Interviewer: The starting design is a nanobody against N-(5'-phosphoribosyl)anthranilate isomerase from Planctomycetota.

The target is: MFRVKICGVRLKSDVEAVGQSGADAIGLNFFPPSIRYVDPAEAATRELSELARSLGLIRIGVFVNETPLKIAEVVANVGLDAVQLHGDETIESAAGVSGRKLRAIKLPTGTLSVTQIDAACRPWIDAGYHVLFDADAGAAHGGSGKTLDWPSIASWAARSPSASWTLAGGLTPDNVSEAIRASSAQSVDTASGVESPKGTKSTDLIRRFSRVMRAWPGSTHGK

The nanobody is: QVQLVESGGGMVQPGGSLRLSCAASGFTSNTRIMSWVRRAPGKGPEWVSDIIAVTGTIYYADSVKGRFTISRDNAKNTLYLQMNSLKPEDTALYYCVKEYQEGITVLVSWGQGTQVTVSS

Computed backbone of the complex, before any changes:
């Protein structure tokens, strides 16, 4: 599992900032409605991927409801190390996707139970996926909390010690230290939380976010 | 598996200097970050400094800027920390930490630490 992923990079300068920050992975967003979209058919997208590779970054493609054949084509043409399924995919519809895989699990931002978390992610974990917990604000009007119930995720994680998972959902340089402490996450992801303005990556925010995972509290290797 | 062995710790008076070394053995080709982390008595770990392996970019904690210098010798697979103008608050167990990649997995190895004690 990568420790720090910066998702939604679009520019060579974004990739360079991530490489200098000590983050481990980038996300390339292949969903056309996204403001962070990059077109997998463009040569510029392959150039982003090759730059990331030269900087030692893990390259993760983000797909929403895309076919396994198209995913495989993009993986080969762009050069990706893993794929992230971020739509309404089911275990059945995703069965043809090969290689290293992440599944975004959209959880409500209100109070969660261990049973609710497990029910959402267990089928994907049993199918060999790395799961990524993302916040789903739902239909709620703005003004509600945009982060997950981190303590409940920690309780779930204590009962699932072999699970591979990443914490996402509204993470910023200002909250990620508390998010890690409260959730026990050893892997974090952000997109908008390192942008100023939204859609534009900030070198300073990326560096601040990525620093959080570099000190480990007191024992050799976390489990 | 990467194995890390720190050395160069000891007892020194305030204002003194020490140079820590960290010898690494094992897998090295996908090294991402080389770091020093310290743990003071009764406190949690504190990040001190790192080098981003591919870019050579170096960062320091504010508490050590201007006094400590991180460096590396890639041919010897060795990381260094030159510590000058030492203060009592620098007293800690100093760990060498190395981050490396296997596939999409990032692995972290810690040394056993070398004790630095700054007292009169």
């Amino acid at each position: 599992m990568f420790r720090v992923k910066i998702c939604g990079v679009r520019l060579k300068s974004d990739v360079e900032a991530v490489g200098q920050s000590g983050a481990d992975a980038i996300g390339l967003n292949f969903f056309p409605p996204s403001i962070r979209y990059v077109d997998p058919a463009e040569a510029a997208t392959r150039e982003l991927s090759e730059l990331a590779r030269s900087l030692g970054l893990i390259r993760i493609g983000v797909f929403v409801n895309e076919t396994p054949l198209k995913i495989a084509e993009v993986v080969a043409n762009v050069g990706l190390d893993a794929v992230q399924l971020h739509g309404d995919e089911t275990i059945e519809s995703a069965a043809g996707v090969s290689g290293r895989k992440l599944r975004a699990i959209k959880l409500p931002t209100g109070t969660l139970s261990v049973t609710q978390i497990d029910a959402a992610c267990r089928p994907w974990i049993d199918a060999g996926y790395h799961v990524l917990f993302d916040a789903d604000a739902g239909a709620a009007h703005g003004g509600s909390g945009k982060t997950l119930d981190w303590p409940s995720i920690a309780s779930w994680a204590a009962r699932s010690p072999s699970a591979s998972w990443t914490l996402a959902g509204g993470l910023t340089p200002d909250n990620v230290s508390e998010a890690i402490r409260a959730s026990s996450a050893q892997s974090v992801d952000t997109a908008s939380g390192v942008e100023s303005p939204k859609g534009t990556k900030s070198t300073d925010l990326i560096r601040r976010f990525s620093r959080v995972m570099r000190a480990w509290p007191g024992s050799t290797h976390g489990k | 598996q990467v194995q890390l062995v720190e050395s160069g710790g000891g007892m020194v008076q305030p204002g003194g200097s020490l140079r820590l070394s960290c010898a690494a053995s094992g897998f090295t080709s996908n090294t991402r970050i080389m770091s020093w982390v310290r743990r003071a008595p009764g406190k949690g770990p504190e990040w001190v400094s790192d080098i981003i392996a591919v870019t050579g970019t170096i960062y320091y904690a504010d508490s050590v800027k201007g006094r400590f210098t991180i460096s590396r010798d890639n041919a010897k697979n060795t990381l260094y920390l030159q510590m000058n103008s030492l203060k009592p608050e620098d007293t800690a167990l100093y760990y060498c930490v190395k981050e490396y990649q296997e596939g999409i997995t990032v692995l972290v190895s810690w040394g056993q630490g070398t004790q630095v004690t700054v007292s009169s």

How does it sit?

Designer: Every structure and binding effect here comes from computation rather than measurement. Numbering is sequential along each chain, not an antibody scheme.

In the binder's CDR3 loop, Ile104 and Val106 form backbone hydrogen bonds with target Phe2 and Met1. Binder Arg32, Asp50 and Glu99 make salt bridges to target Asp24, Arg214 and Arg3, respectively, while framework Trp47 rests against target Arg211 and Ala215. This design is our reference until a mutant improves on it.

Interviewer: Binder Ile33, in CDR1, lies against target Gly22 and Arg214. How does isoleucine 33 to aspartate look for binding?

Designer: Very poor; predicted binding deteriorates sharply. No reliable pose emerges, so the new contacts are unknown. An acid beside an arginine may sound attractive, but it probably sacrifices nonpolar packing and is costly to bury.

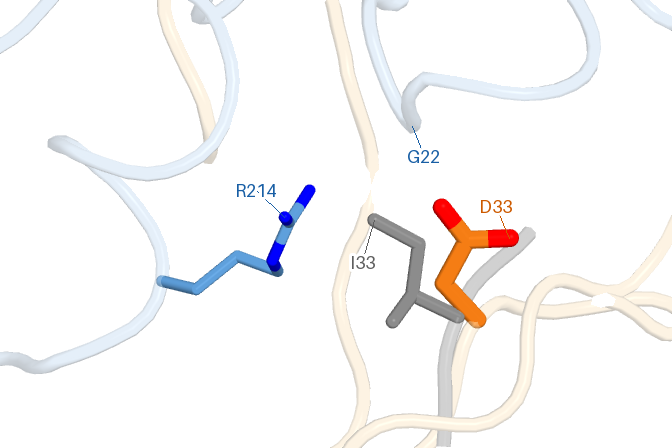
Isoleucine 33 to aspartate, overlaid on the reference pose, with the old side chain gray, the new one orange, and target Gly22 and Arg214 blue. Dashes in these pictures mark polar contacts in a single prediction; the discussion ignores those that don't recur across predictions.

Interviewer: Binder Ile52, in CDR2, only grazes target Gly19 through Gly22. What's the binding outcome of isoleucine 52 to tyrosine?

Designer: A predicted reduction. The tyrosine lies against target Gln20 and Gly22 and hydrogen-bonds to their backbones. Other contacts come and go, with binder Asp50 losing its packing against target Arg214, and binder Val106 against target Arg3. Accommodating the ring may cost more than its bonds repay.

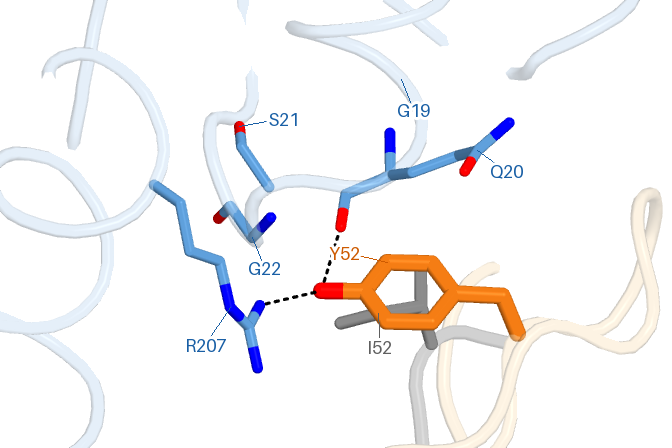
Isoleucine 52 to tyrosine, with target Gly19 through Gly22 and Arg207.

Interviewer: Binder Gln101, in CDR3, rests on target Ile58. True or false: relative to the reference, glutamine 101 to glycine would favor binding.

Designer: False; it is expected to disfavor binding strongly, and the mutant cannot be placed with confidence. Glycine removes the side chain that covers target Ile58 and probably makes the loop floppier.

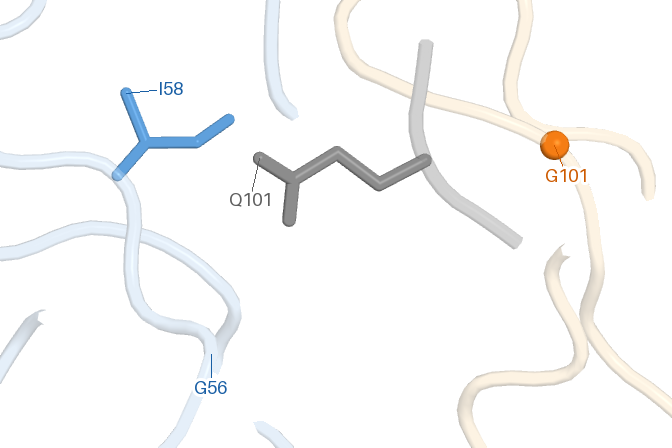
Glutamine 101 to glycine, with target Gly56 and Ile58.

Interviewer: Binder Val106 touches target Phe2, Arg3 and Asp24, besides its backbone bond to Met1. Can valine 106 to isoleucine be regarded as beneficial for engaging the target?

Designer: No, it is predicted to be inconsequential. Isoleucine keeps the same contacts, so its extra carbon seems tolerated without adding anything. Valine stays.

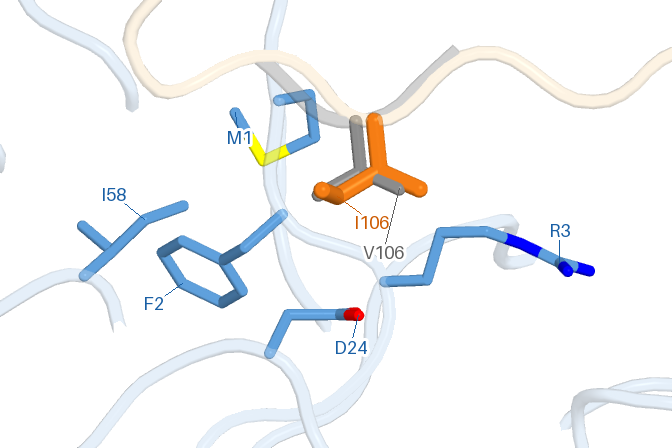
Valine 106 to isoleucine, with target Met1, Phe2, Arg3 and Asp24.

Interviewer: Back to binder Ile52 and its light contact with target Gly19 through Gly22. If the isoleucine 52 to histidine mutant were made, would it lose grip?

Designer: Yes, its modelled grip loosens greatly, leaving no dependable pose. Since tyrosine also does worse, I infer that a rigid ring with a polar group suits this stretch of backbone less well than isoleucine does.

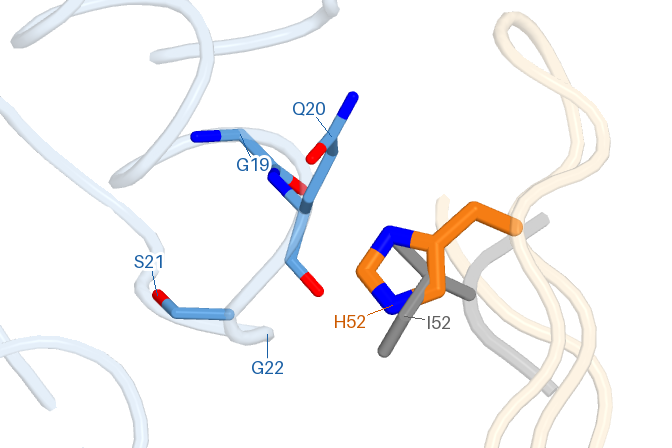
Isoleucine 52 to histidine, with target Gly19 through Gly22.

Interviewer: Binder Thr105, in CDR3, leans on target Met1 and hydrogen-bonds to its backbone. How does threonine 105 to leucine look?

Designer: Unremarkable, with predicted binding about unchanged. Leucine loses the hydrogen bond and only brushes Met1, suggesting that these contacts contribute little.

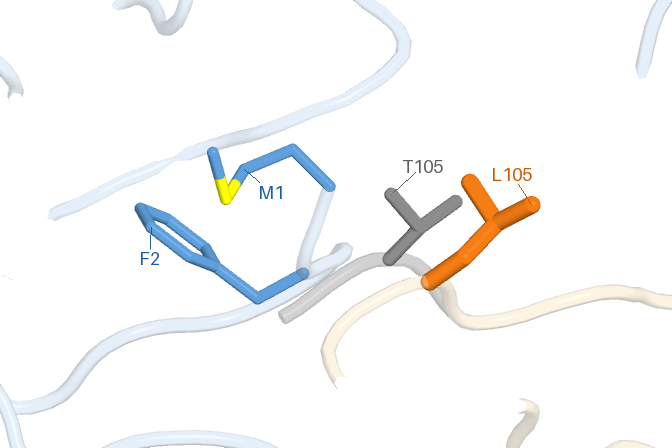
Threonine 105 to leucine, with target Met1 and Phe2.

Interviewer: So the reference keeps that threonine against target Met1. What's the outcome of threonine 105 to valine?

Designer: No meaningful shift in predicted binding. Valine has a similar shape without the hydroxyl and hardly reaches Met1, which binder Ile104 now touches. The hydroxyl again looks dispensable, and the reference stands.

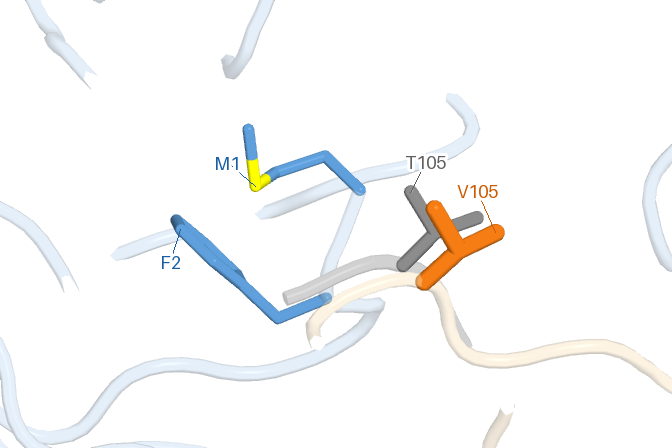
Threonine 105 to valine, with target Met1 and Phe2.

Interviewer: Return to binder Gln101, resting on target Ile58. True or false: glutamine 101 to lysine would favor binding.

Designer: True, according to the prediction, and this mutant becomes the reference. Lysine keeps that packing and hydrogen-bonds to the backbone of target Gly56, while binder Arg32 loses its own bond there. The long chain plausibly covers the isoleucine while delivering an amine to a backbone carbonyl.

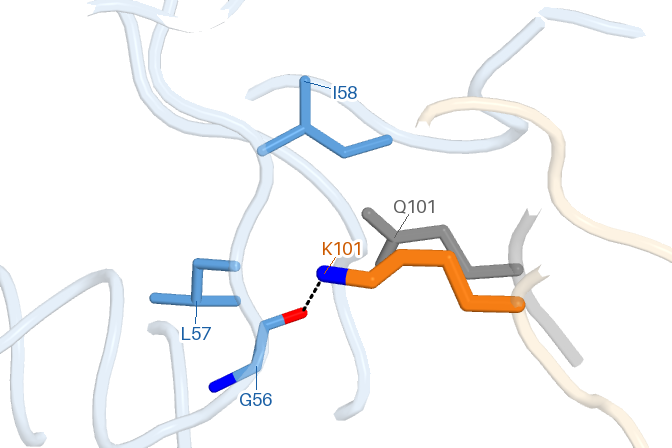
Glutamine 101 to lysine, with target Gly56, Leu57 and Ile58.

Interviewer: The binder has its own Ile58, in CDR2, with no lasting target contact. Can isoleucine 58 to lysine be regarded as beneficial?

Designer: Yes, it is computed to be beneficial, and it is carried forward. The lysine makes no persistent contact either. Elsewhere, binder Arg32 regains its bond to target Gly56 and binder Tyr59 meets target Arg211, while binder Val108 leaves target Arg3. The effect appears indirect, and the contacts don't establish its cause.

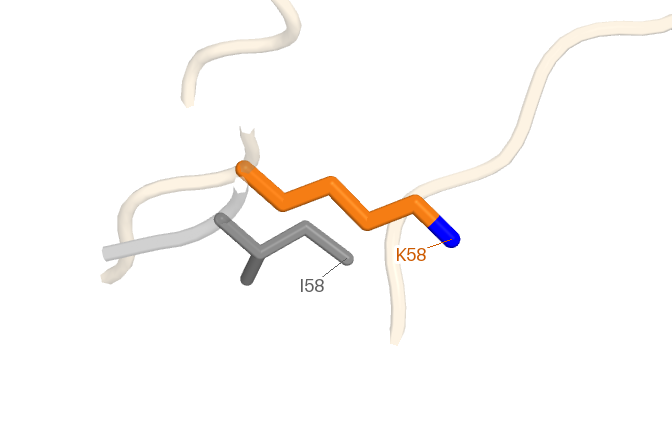
Binder isoleucine 58 to lysine, with no target residue near enough to draw.

Interviewer: In this reference, binder Thr105 simply lies against target Met1. Would a threonine 105 to aspartate mutant lose grip?

Designer: Yes, its predicted grip loosens greatly. Aspartate bonds to the Met1 backbone and forms a salt bridge with target Arg100, yet binder Ile104 loses contact with Met1. Since leucine and valine are tolerated, charge is the likely problem: stripping water from a carboxylate can cost more than a salt bridge returns.

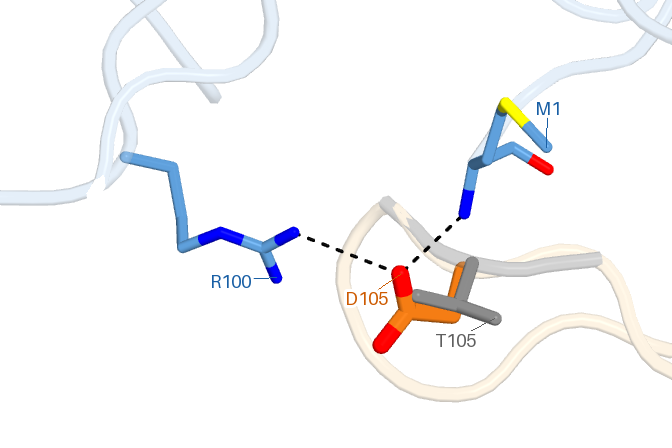
Threonine 105 to aspartate, with target Met1 and Arg100.

Interviewer: Binder Ala53, in CDR2, has no regular partner on the target. How does alanine 53 to valine look?

Designer: Promising: predicted binding improves, and the edit joins the reference. Valine has no regular partner either. Binder Lys101 and Thr105 gain bonds to the backbones of target Leu57 and Met1, binder Arg32 shifts its packing from target Asp24 to Gly56, and binder Ile104 loses some contacts. Valine may steady its loop, though that is conjecture.

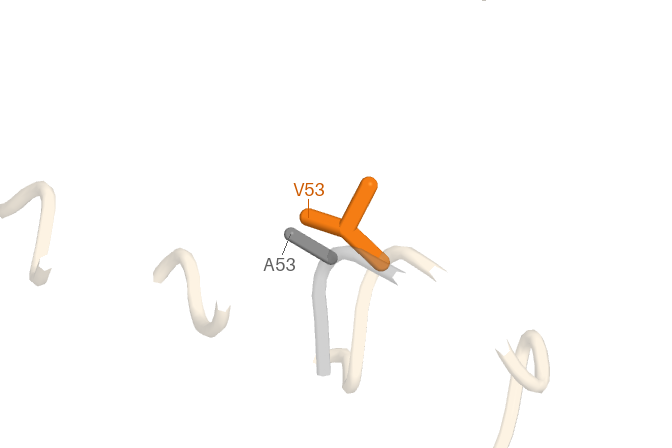
Alanine 53 to valine, with no target residue near enough to draw.

Interviewer: Binder Tyr59, in CDR2, bonds to the backbone of target Gln20 and lies against Ser21, Arg207 and Arg211. What's the outcome of tyrosine 59 to lysine?

Designer: A large reduction in predicted binding. Lysine retains only Arg207, putting like charges together, and binder Asp50 and Ser35 lose their respective links to target Arg211 and Arg214. Repulsion and the missing ring probably both matter.

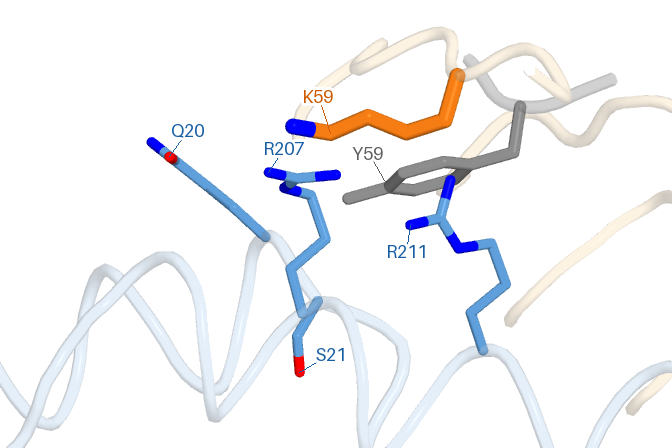
Tyrosine 59 to lysine, with target Gln20, Ser21, Arg207 and Arg211.

Interviewer: Binder Lys101 now bonds to the backbone of target Leu57 and covers target Ile58. True or false: lysine 101 to glycine would favor binding.

Designer: False; it is predicted to disfavor binding heavily. Glycine holds no stable contact with the target. As with the earlier glycine, this suggests the position needs a side chain with reach.

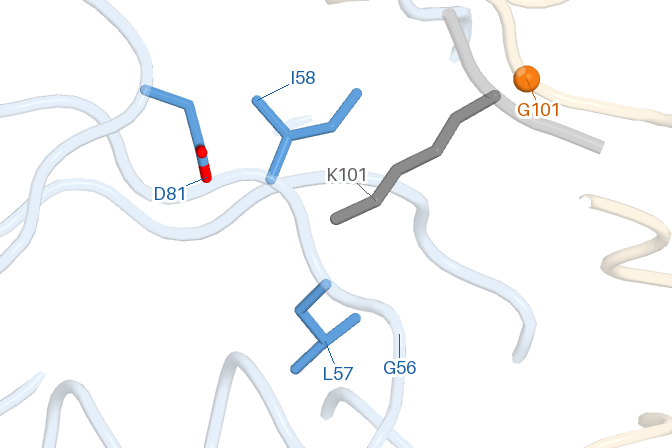
Lysine 101 to glycine, with target Gly56, Leu57, Ile58 and Asp81.

Interviewer: Binder Thr55, in CDR2, sits against target Gln20. Can threonine 55 to asparagine be regarded as beneficial?

Designer: No, it is modelled as highly detrimental. Asparagine only skims Gln20. Despite some new packing elsewhere, binder Asp50 loses its salt bridge to target Arg211, and binder Ser35 its hydrogen bond to target Arg214. Threonine's branched shape may help seat the loop.

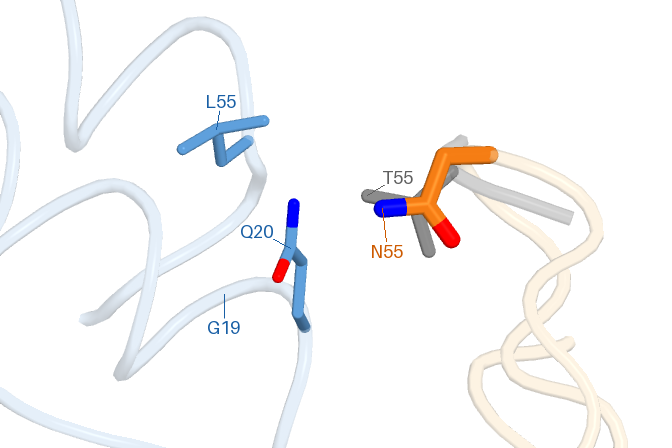
Threonine 55 to asparagine, with target Gly19, Gln20 and Leu55.

Interviewer: Which design ranks best overall?

Designer: The one combining glutamine 101 to lysine, isoleucine 58 to lysine and alanine 53 to valine. Its predicted binding is far better than the starting design's, and its interface is modelled with confidence.

Its sequence is: QVQLVESGGGMVQPGGSLRLSCAASGFTSNTRIMSWVRRAPGKGPEWVSDIIVVTGTKYYADSVKGRFTISRDNAKNTLYLQMNSLKPEDTALYYCVKEYKEGITVLVSWGQGTQVTVSS

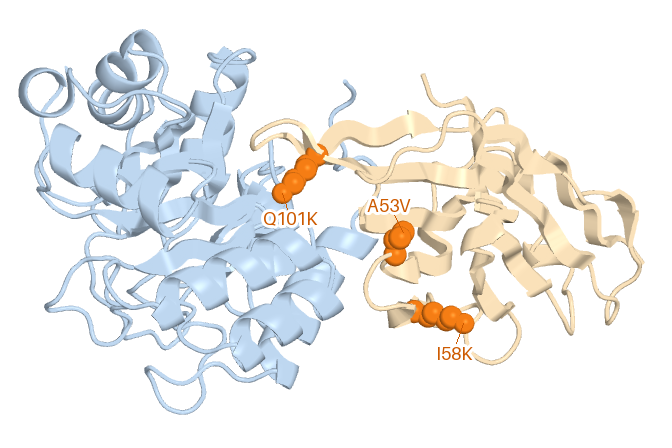
The final complex, with the target pale blue, the binder pale orange, and side chains that differ from the start as orange spheres.

Interviewer: What does this target want from a binder?

Designer: The predictions favor nonpolar packing at binder position 33, tyrosine at 59 against the target's arginine-rich helix, threonine at 55 beside target Gln20, and lysine at 101 to cover target Ile58 and reach the nearby backbone. Valine at binder position 53 and lysine at 58 seem to help indirectly.

The modelled interface also rests on backbone pairing by binder Ile104 and Val106 and salt bridges from binder Arg32, Asp50 and Glu99. Of those, only 106 is varied, and isoleucine serves about as well. Position 105 accepts threonine, valine or leucine.

The predictions disfavor aspartate at 33 or 105, rings at 52, asparagine at 55, lysine at 59 and glycine at 101. They also caution against judging an edit by a new hydrogen bond or salt bridge alone.